# Mutating a minibinder against tRNA pseudouridine(55) synthase

The target is tRNA pseudouridine(55) synthase from a Euryarchaeota archaeon.

Target sequence: MVHRKKVNEVKQSRSEKTYTIRFRGDGIDDQEKAEEAILSLSGQIIDQETPRRVSHRRASKTRRRKVTSIDKVSFDGEEIEVTLRCEAGTYVKELVHSDEGRTTPSVQSVLDADCEVIWLDVLEIHDD

Starting binder: QEEEEIITIPFDEDKYDYDDYDDDDDYDAILYALKIIKKLGKKKRFRIRKFADDENTIIIIIR

Predicted complex (target, then binder):
Amino acid sequence: MVHRKKVNEVKQSRSEKTYTIRFRGDGIDDQEKAEEAILSLSGQIIDQETPRRVSHRRASKTRRRKVTSIDKVSFDGEEIEVTLRCEAGTYVKELVHSDEGRTTPSVQSVLDADCEVIWLDVLEIHDD
Amino acid sequence: QEEEEIITIPFDEDKYDYDDYDDDDDYDAILYALKIIKKLGKKKRFRIRKFADDENTIIIIIR
């Protein structure tokens, strides 16, 4: 059990993070075109309604979040790994699968293909 | 290679406060994992992994 006062290092929680997300994309025929579509999200601001996944423990609201950069895209069959940096408070799973349109734009929307997240890694917490 | 350490940790997201912050995805899990890494006393590179189909498990991968 963690006391809020002891882990109230809010500055670190407000830092940008770098993630790698692995997901499955159904029906991607042209990997070069798909990579270009995914990279088009780099530098964009996305709108995220509170994800359905966390609606029982988060206030219902719409958030504007910057996808600061997308640093790497790699393909392994139908699975894709994306490494990206984003501002604090970004829901990265929903950035990938769109959450039925509650996150806009999304990886799913720019690919025009169904996307299912497999795992994510937090690689870095930036203390800029 | 014997430098990669994998630590699997159960995690109960329901023990944490709601609505205090506009937090990152898996914020409480990240803080919990960082506390464990600090206890290890090692200055190594690490990754904190979560699987989409298992919200109650944190994987710490250390190299």

Every structure and every effect on binding described here is computed, not measured.

## F46W

The binder mutation F46W is predicted to be helpful. In the binder's second strand, phenylalanine only grazes target L123, whereas tryptophan rests against target V122. The larger ring probably covers this hydrophobic stretch of target strand better. This variant becomes the incumbent, the design on which further mutations are made.

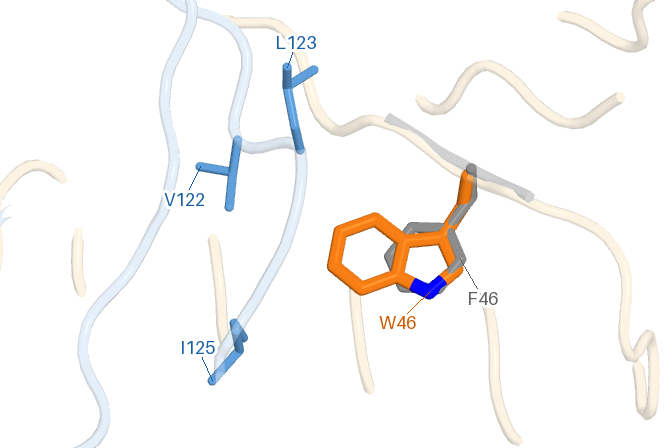
F46W beside target V122, L123 and I125, with the old side chain gray, the new one orange and target residues blue. In every panel, a dashed line is a polar contact in that particular model; a bond that most other predictions lack is treated as absent in the text.

## K15R + Y21Q + I48L

Together, K15R + Y21Q + I48L are predicted to be harmful, so the incumbent stays. Binder loop positions 15 and 21 make no steady target contact before or after. In the second strand, L48 keeps the backbone hydrogen bond to target V122 and also nestles against it, while binder D26 gains a hydrogen bond to target Y19. These contacts do not explain the setback.

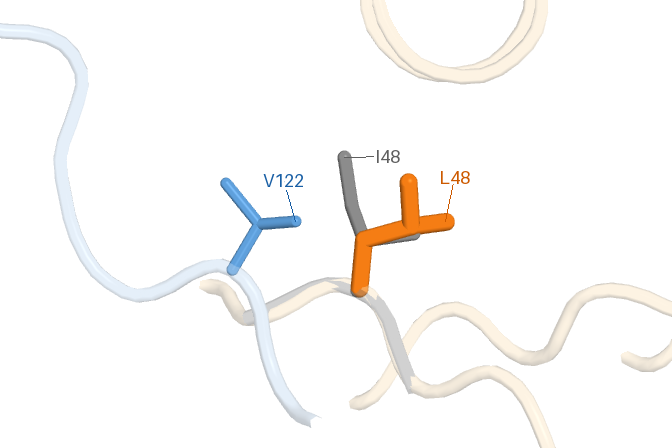
I48L next to target V122.

## F11E + L31V + R49M

F11E + L31V + R49M is predicted to be very harmful and is dropped. The binder can no longer be placed reliably on the target. Its loop residue F11 and helix residue L31 have no steady target partners in the incumbent, but its second-strand R49 lies against target W119 and forms a salt bridge with target D121. Losing that charge pair is a plausible cause, though the other mutations could disturb the binder's fold.

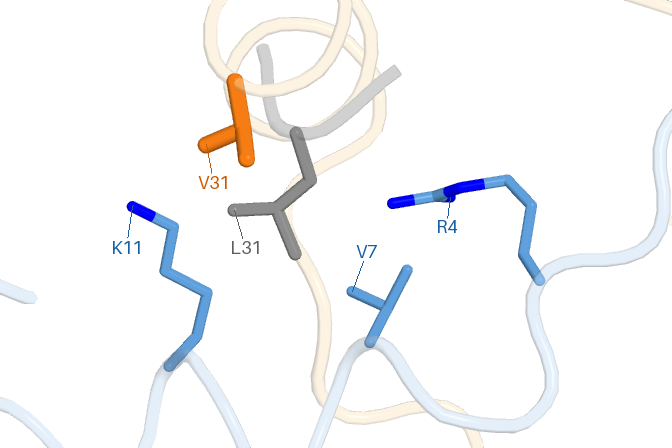
L31V near target R4, V7 and K11, with the variant overlaid on the incumbent's pose.

## D24W + A52Y

The pair D24W + A52Y is predicted to be severely harmful and is discarded. Binder loop residue 24 gives up a salt bridge with target K17 and a hydrogen bond to the backbone of target G89, settling against target V122 instead. Just past the second strand, binder Y52 adds contacts with target K93, W119 and L120. The binder shifts, however, and its E13 loses target R57. The extra bulk may be incompatible with the original polar contacts.

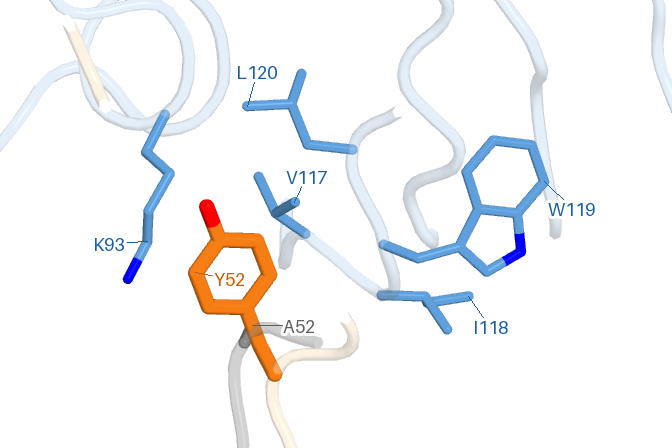
A52Y among target K93, V117, I118, W119 and L120.

## Y16H + D23E

Y16H + D23E is predicted to be harmless, and without a gain it is not kept. Binder loop position 16 loses its contact with target V2. Position 23 trades salt bridges with target K61, R63 and R65 for glancing contacts, suggesting that those exposed charge pairs contribute little.

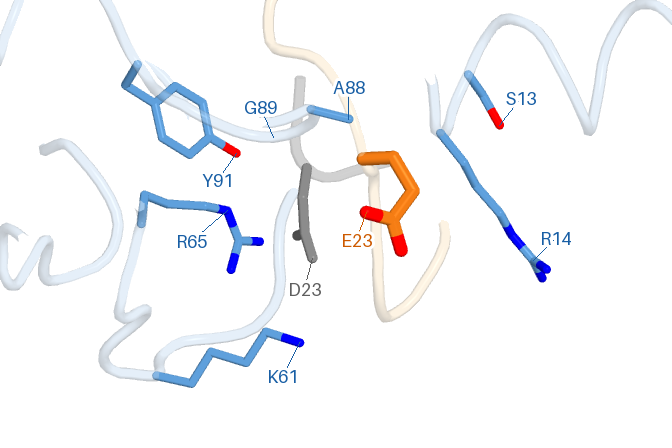
D23E with target residues including K61, R65 and G89.

## Y27H + Y32H

Introducing Y27H + Y32H into the binder's helix is predicted to be harmless, and the incumbent stands. Position 27 goes from brushing target Q12 to leaning on target S13, while position 32 has no steady partner either way. Neither tyrosine appears essential.

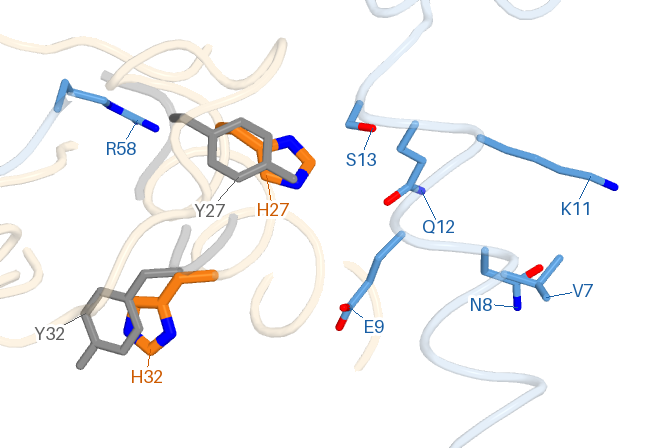
Y27H and Y32H with target residues including E9, Q12 and S13.

## D20Y + K50F + I62L

The combination D20Y + K50F + I62L is predicted to be helpful and becomes the incumbent. Where binder D20 only skims target R58, tyrosine lies along the target's R57, R58 and A59 loop and makes a backbone hydrogen bond with A59. Aromatic rings generally sit well against arginine.

Binder F50 retains the backbone bond to target L120, and phenylalanine tends to suit a strand. Binder W46 gains contact with target L123, while third-strand position 62 still has no steady target partner. No single mutation can take the credit.

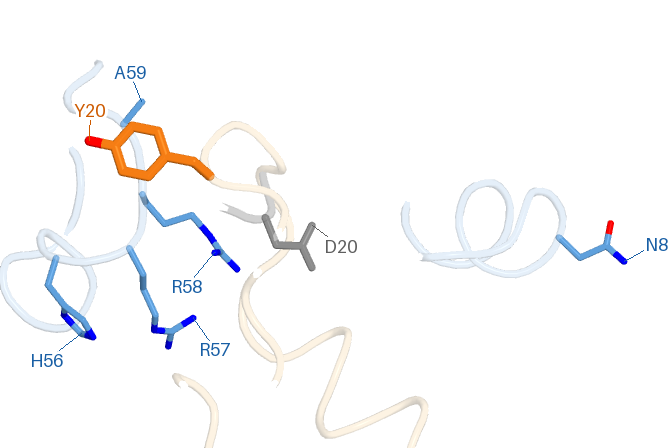
D20Y beside target H56, R57, R58 and A59.

## E13Y + Y21R + L31G

E13Y + Y21R + L31G is predicted to be harmless but is not carried forward. Binder Y13 stays against target R57 without the former salt bridge, position 21 lets go of target A59, and position 31 loses target E9. Meanwhile, binder D25 gains salt bridges with target R57 and R58, which may offset the losses.

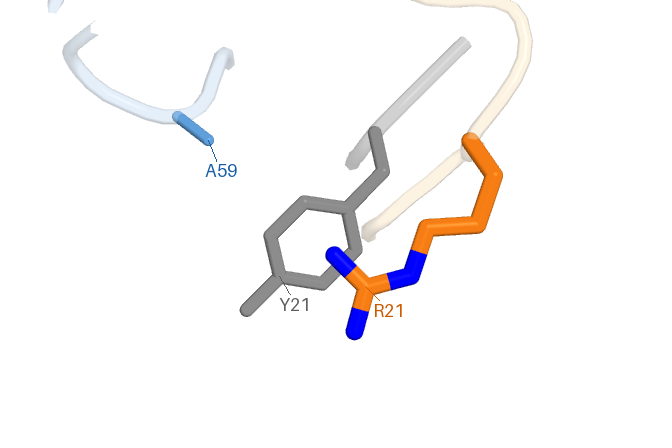
Y21R near target A59.

## D14S + D24F + F50V

Predicted to be very harmful, D14S + D24F + F50V is set aside. The binder shifts, its loop position 14 loses polar contacts with target H56 and R57, and position 24 exchanges its salt bridge to target K17 for contact with target S13. Binder V50 preserves the backbone bond to target L120. Both aromatic replacements of D24 accompany a displaced binder, which casts suspicion on that change, although neither is tested alone.

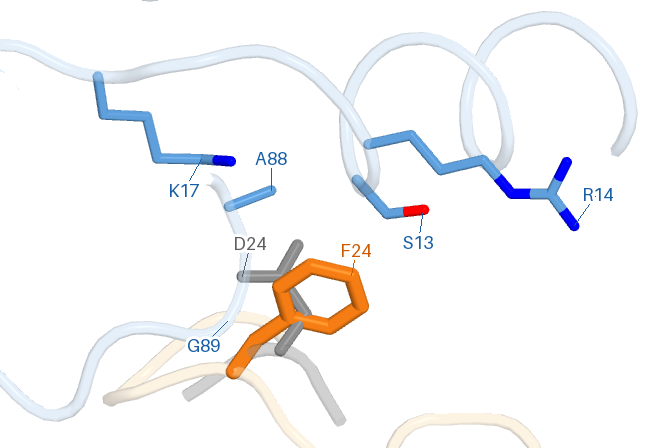
D24F among target S13, R14, K17, A88 and G89.

## Y20D + D23E

Y20D + D23E is predicted to be harmless, and the incumbent keeps its tyrosine. Restoring aspartate at binder position 20 removes its contacts with target R57, R58 and A59, while binder E23 loses the salt bridge to target R63. The earlier gain may therefore owe less to Y20 than its contacts suggest.

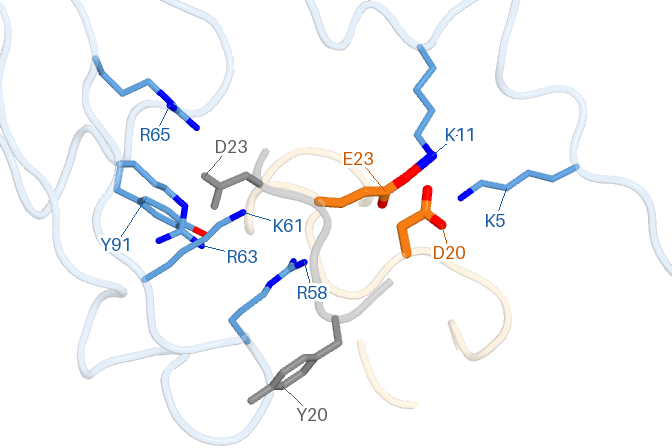
Y20D and D23E with target residues including R58, K61, R63 and R65.

## D17F

On its own, D17F is predicted to be harmless and is not adopted. The binder's loop aspartate touches target R57 and pairs with target R58, whereas phenylalanine merely brushes target V2. This salt bridge appears dispensable.

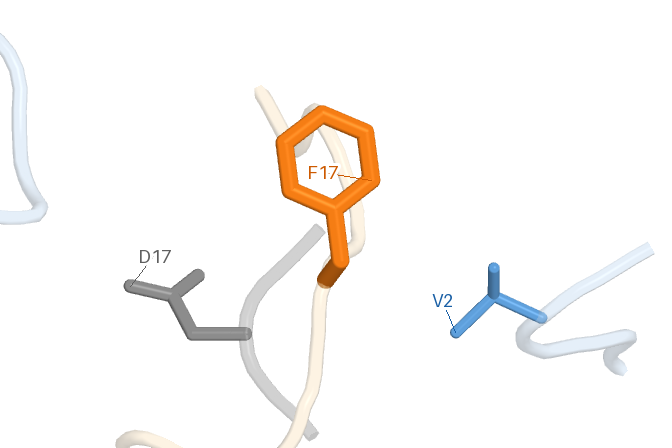
D17F near target V2, with the old binder overlaid on the new pose.

## E13Y + F51L

E13Y + F51L is predicted to be helpful, giving a new incumbent. Binder loop position 13 again stays against target R57 while losing the salt bridge. In the second strand, position 51 leaves target W119 and makes a backbone hydrogen bond to target K93. Elsewhere, binder Y18 gains contact with target R58, and binder D25 with target V54 and R57.

A better-seated loop might contribute, but the earlier E13Y variant shows similar D25 contacts with no net gain, so the cause remains uncertain.

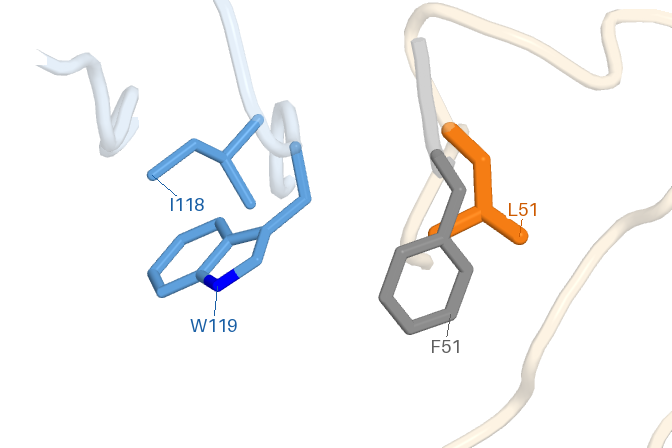
F51L beside target I118 and W119.

## Y21E + D22E

The loop mutations Y21E + D22E are predicted to be harmless, leaving the incumbent in place. Binder E21 hardly reaches target K61. Position 22 switches its salt bridge from target R14 to target K5 and adds a backbone hydrogen bond to target R58, while binder D25 loses target R53. The added charge seems only to reshuffle partners on this basic surface.

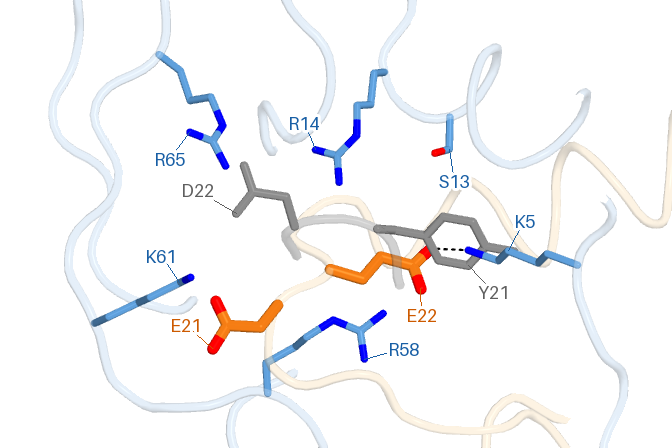
Y21E and D22E with target residues including K5, R14, R58 and K61.

## D17F + D23Y

Combining D17F + D23Y is also predicted to be harmless, and neither is kept. Binder F17 has no steady partner, and Y23 replaces the salt bridge to target R63 with faint contacts at target R58 and Y91. Binder D24 also loses its bridge to target K17, so that bridge alone is unlikely to explain the results with aromatics at position 24.

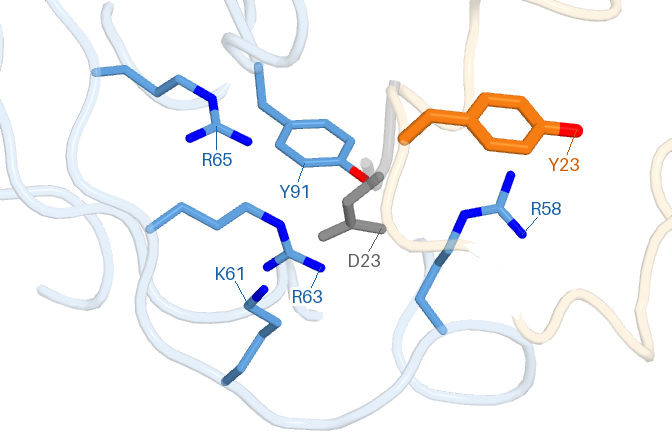
D23Y among target R58, K61, R63, R65 and Y91.

## R47P + R49L

R47P + R49L is predicted to be highly harmful and is rejected. In the incumbent, both second-strand arginines pair with target D121, with R47 lying against target L123 and R49 against target W119. The variant has no dependable docked arrangement. Both charges are gone, and proline probably distorts the strand as well.

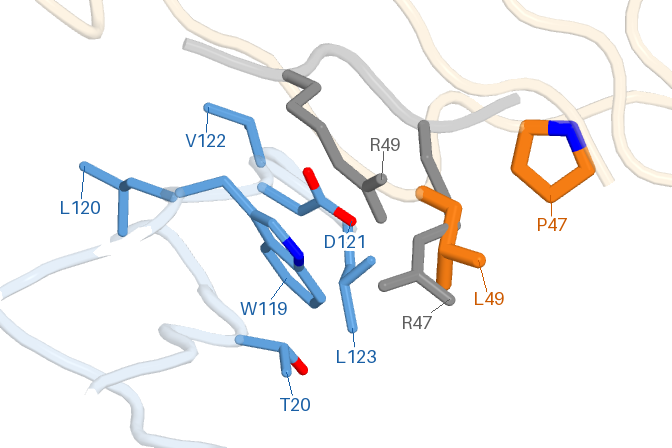
R47P and R49L near target W119, D121 and L123, with the variant overlaid on the incumbent's pose.

## Y18F + R47L + R49P

Y18F + R47L + R49P is likewise predicted to be very harmful, and the incumbent holds. Again no reliable complex emerges, so the fate of binder Y18's loop contacts with target R57 and R58 is unknown. Removing its hydroxyl is a modest change, which makes the lost arginines and the strand proline the likelier causes.

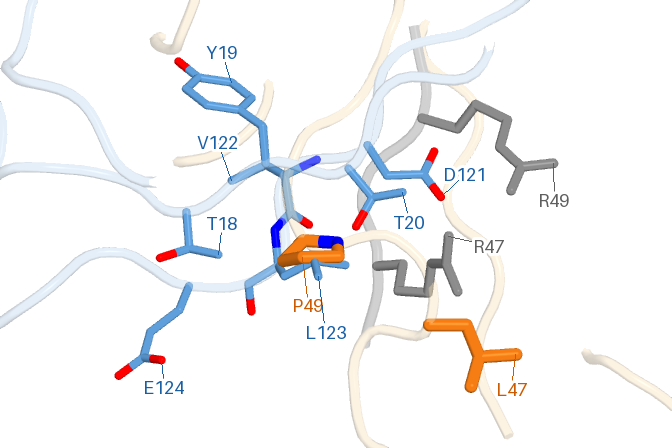
R47L and R49P near target T20, D121 and L123, with the variant overlaid on the incumbent's pose.

## D26L

In the binder's helix, D26L is predicted to be harmless and is not retained. Aspartate only grazes target Y19, and leucine only grazes target L120, so the position looks peripheral. Binder L51 loses its hydrogen bond to target K93 at no evident cost.

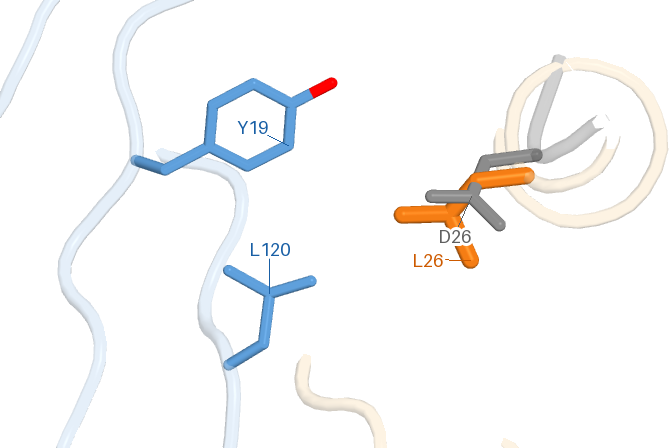
D26L near target Y19 and L120.

## D23K + K35Y

D23K + K35Y is predicted to be harmless, and the incumbent is unchanged. Binder position 23 swaps its salt bridge with target R63 for a backbone hydrogen bond to target R58, and helix position 35 loses its bridge to target E9. Even a charge reversal is tolerated at 23, perhaps because the loop can rearrange.

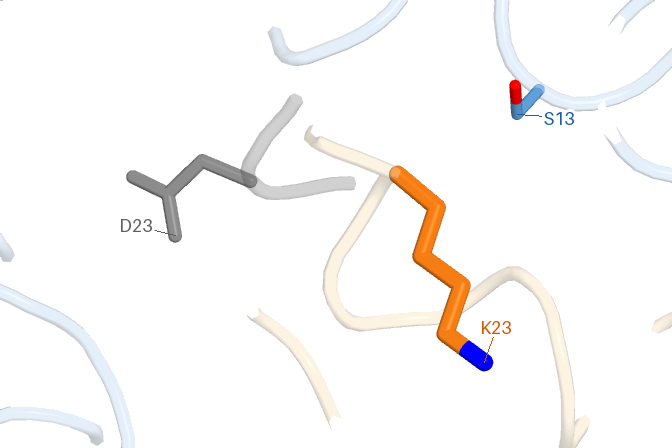
D23K near target S13, with the old binder overlaid on the new pose.

## D22Q + D23E + D25E

Taken together, D22Q + D23E + D25E are predicted to be harmless and are not adopted. Binder Q22 gives up target R14 and rests on target R58, while binder E23 pairs with target K61 and R65 instead of R63. Binder E25 loses target V54 and R58 but keeps target R53, R57 and Y91. The loop still offers acids to a basic surface, which may be enough.

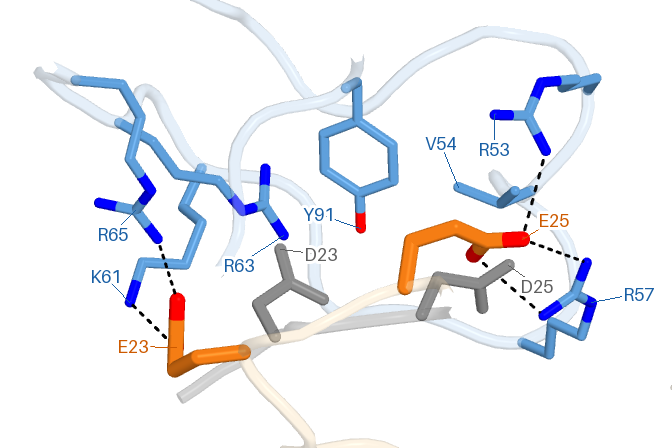
D23E and D25E with target residues including R53, R57, K61, R65 and Y91.

## E13Y + D20Y + F46W + K50F + F51L + I62L

The best design overall accumulates F46W, then D20Y + K50F + I62L, then E13Y + F51L. It is predicted to be a far better binder than the starting design, and its interface is modelled with confidence.

Final binder: QEEEEIITIPFDYDKYDYDYYDDDDDYDAILYALKIIKKLGKKKRWRIRFLADDENTIIIILR

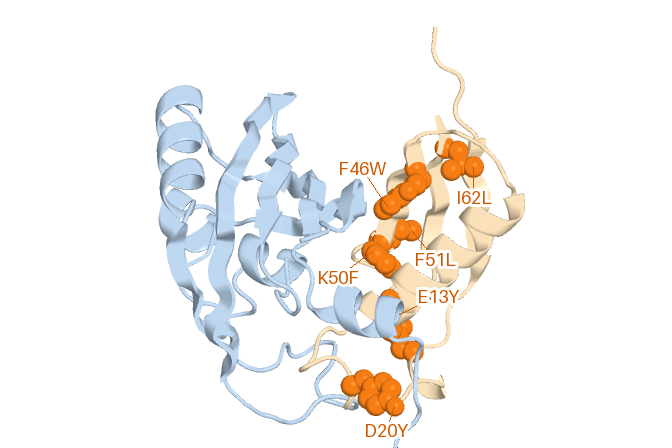
The final complex, with the target pale blue, the binder pale orange and side chains that differ from the start as orange spheres.

## What this target wants from a binder

The predictions favor a strand that pairs with the target's own, with backbone hydrogen bonds from binder positions 48, 50 and 52 to target V122, L120 and I118. They favor arginines at binder 47 and 49, which meet target D121 while lying against target L123 and W119. Tryptophan at 46, against target V122 and L123, is the only helpful mutation isolated by a variant. Hydrophobic F50 and L51 are favored as parts of combinations.

Across the target's basic surface, the predictions favor a loop that mixes aromatics and acids: binder Y13 and Y18 against target R57, an acid at 25 near target R53 and R57, and a small aspartate at 24 beside target K17 and G89. Binder positions 17, 22, 23 and 26 look tolerant, so a modelled salt bridge is not always worth protecting.

The changes to avoid are replacing the strand arginines, especially binder R49, putting proline in that strand, and placing a bulky aromatic at binder position 24. Each is tested only alongside other mutations, but each recurs in variants predicted to be very harmful.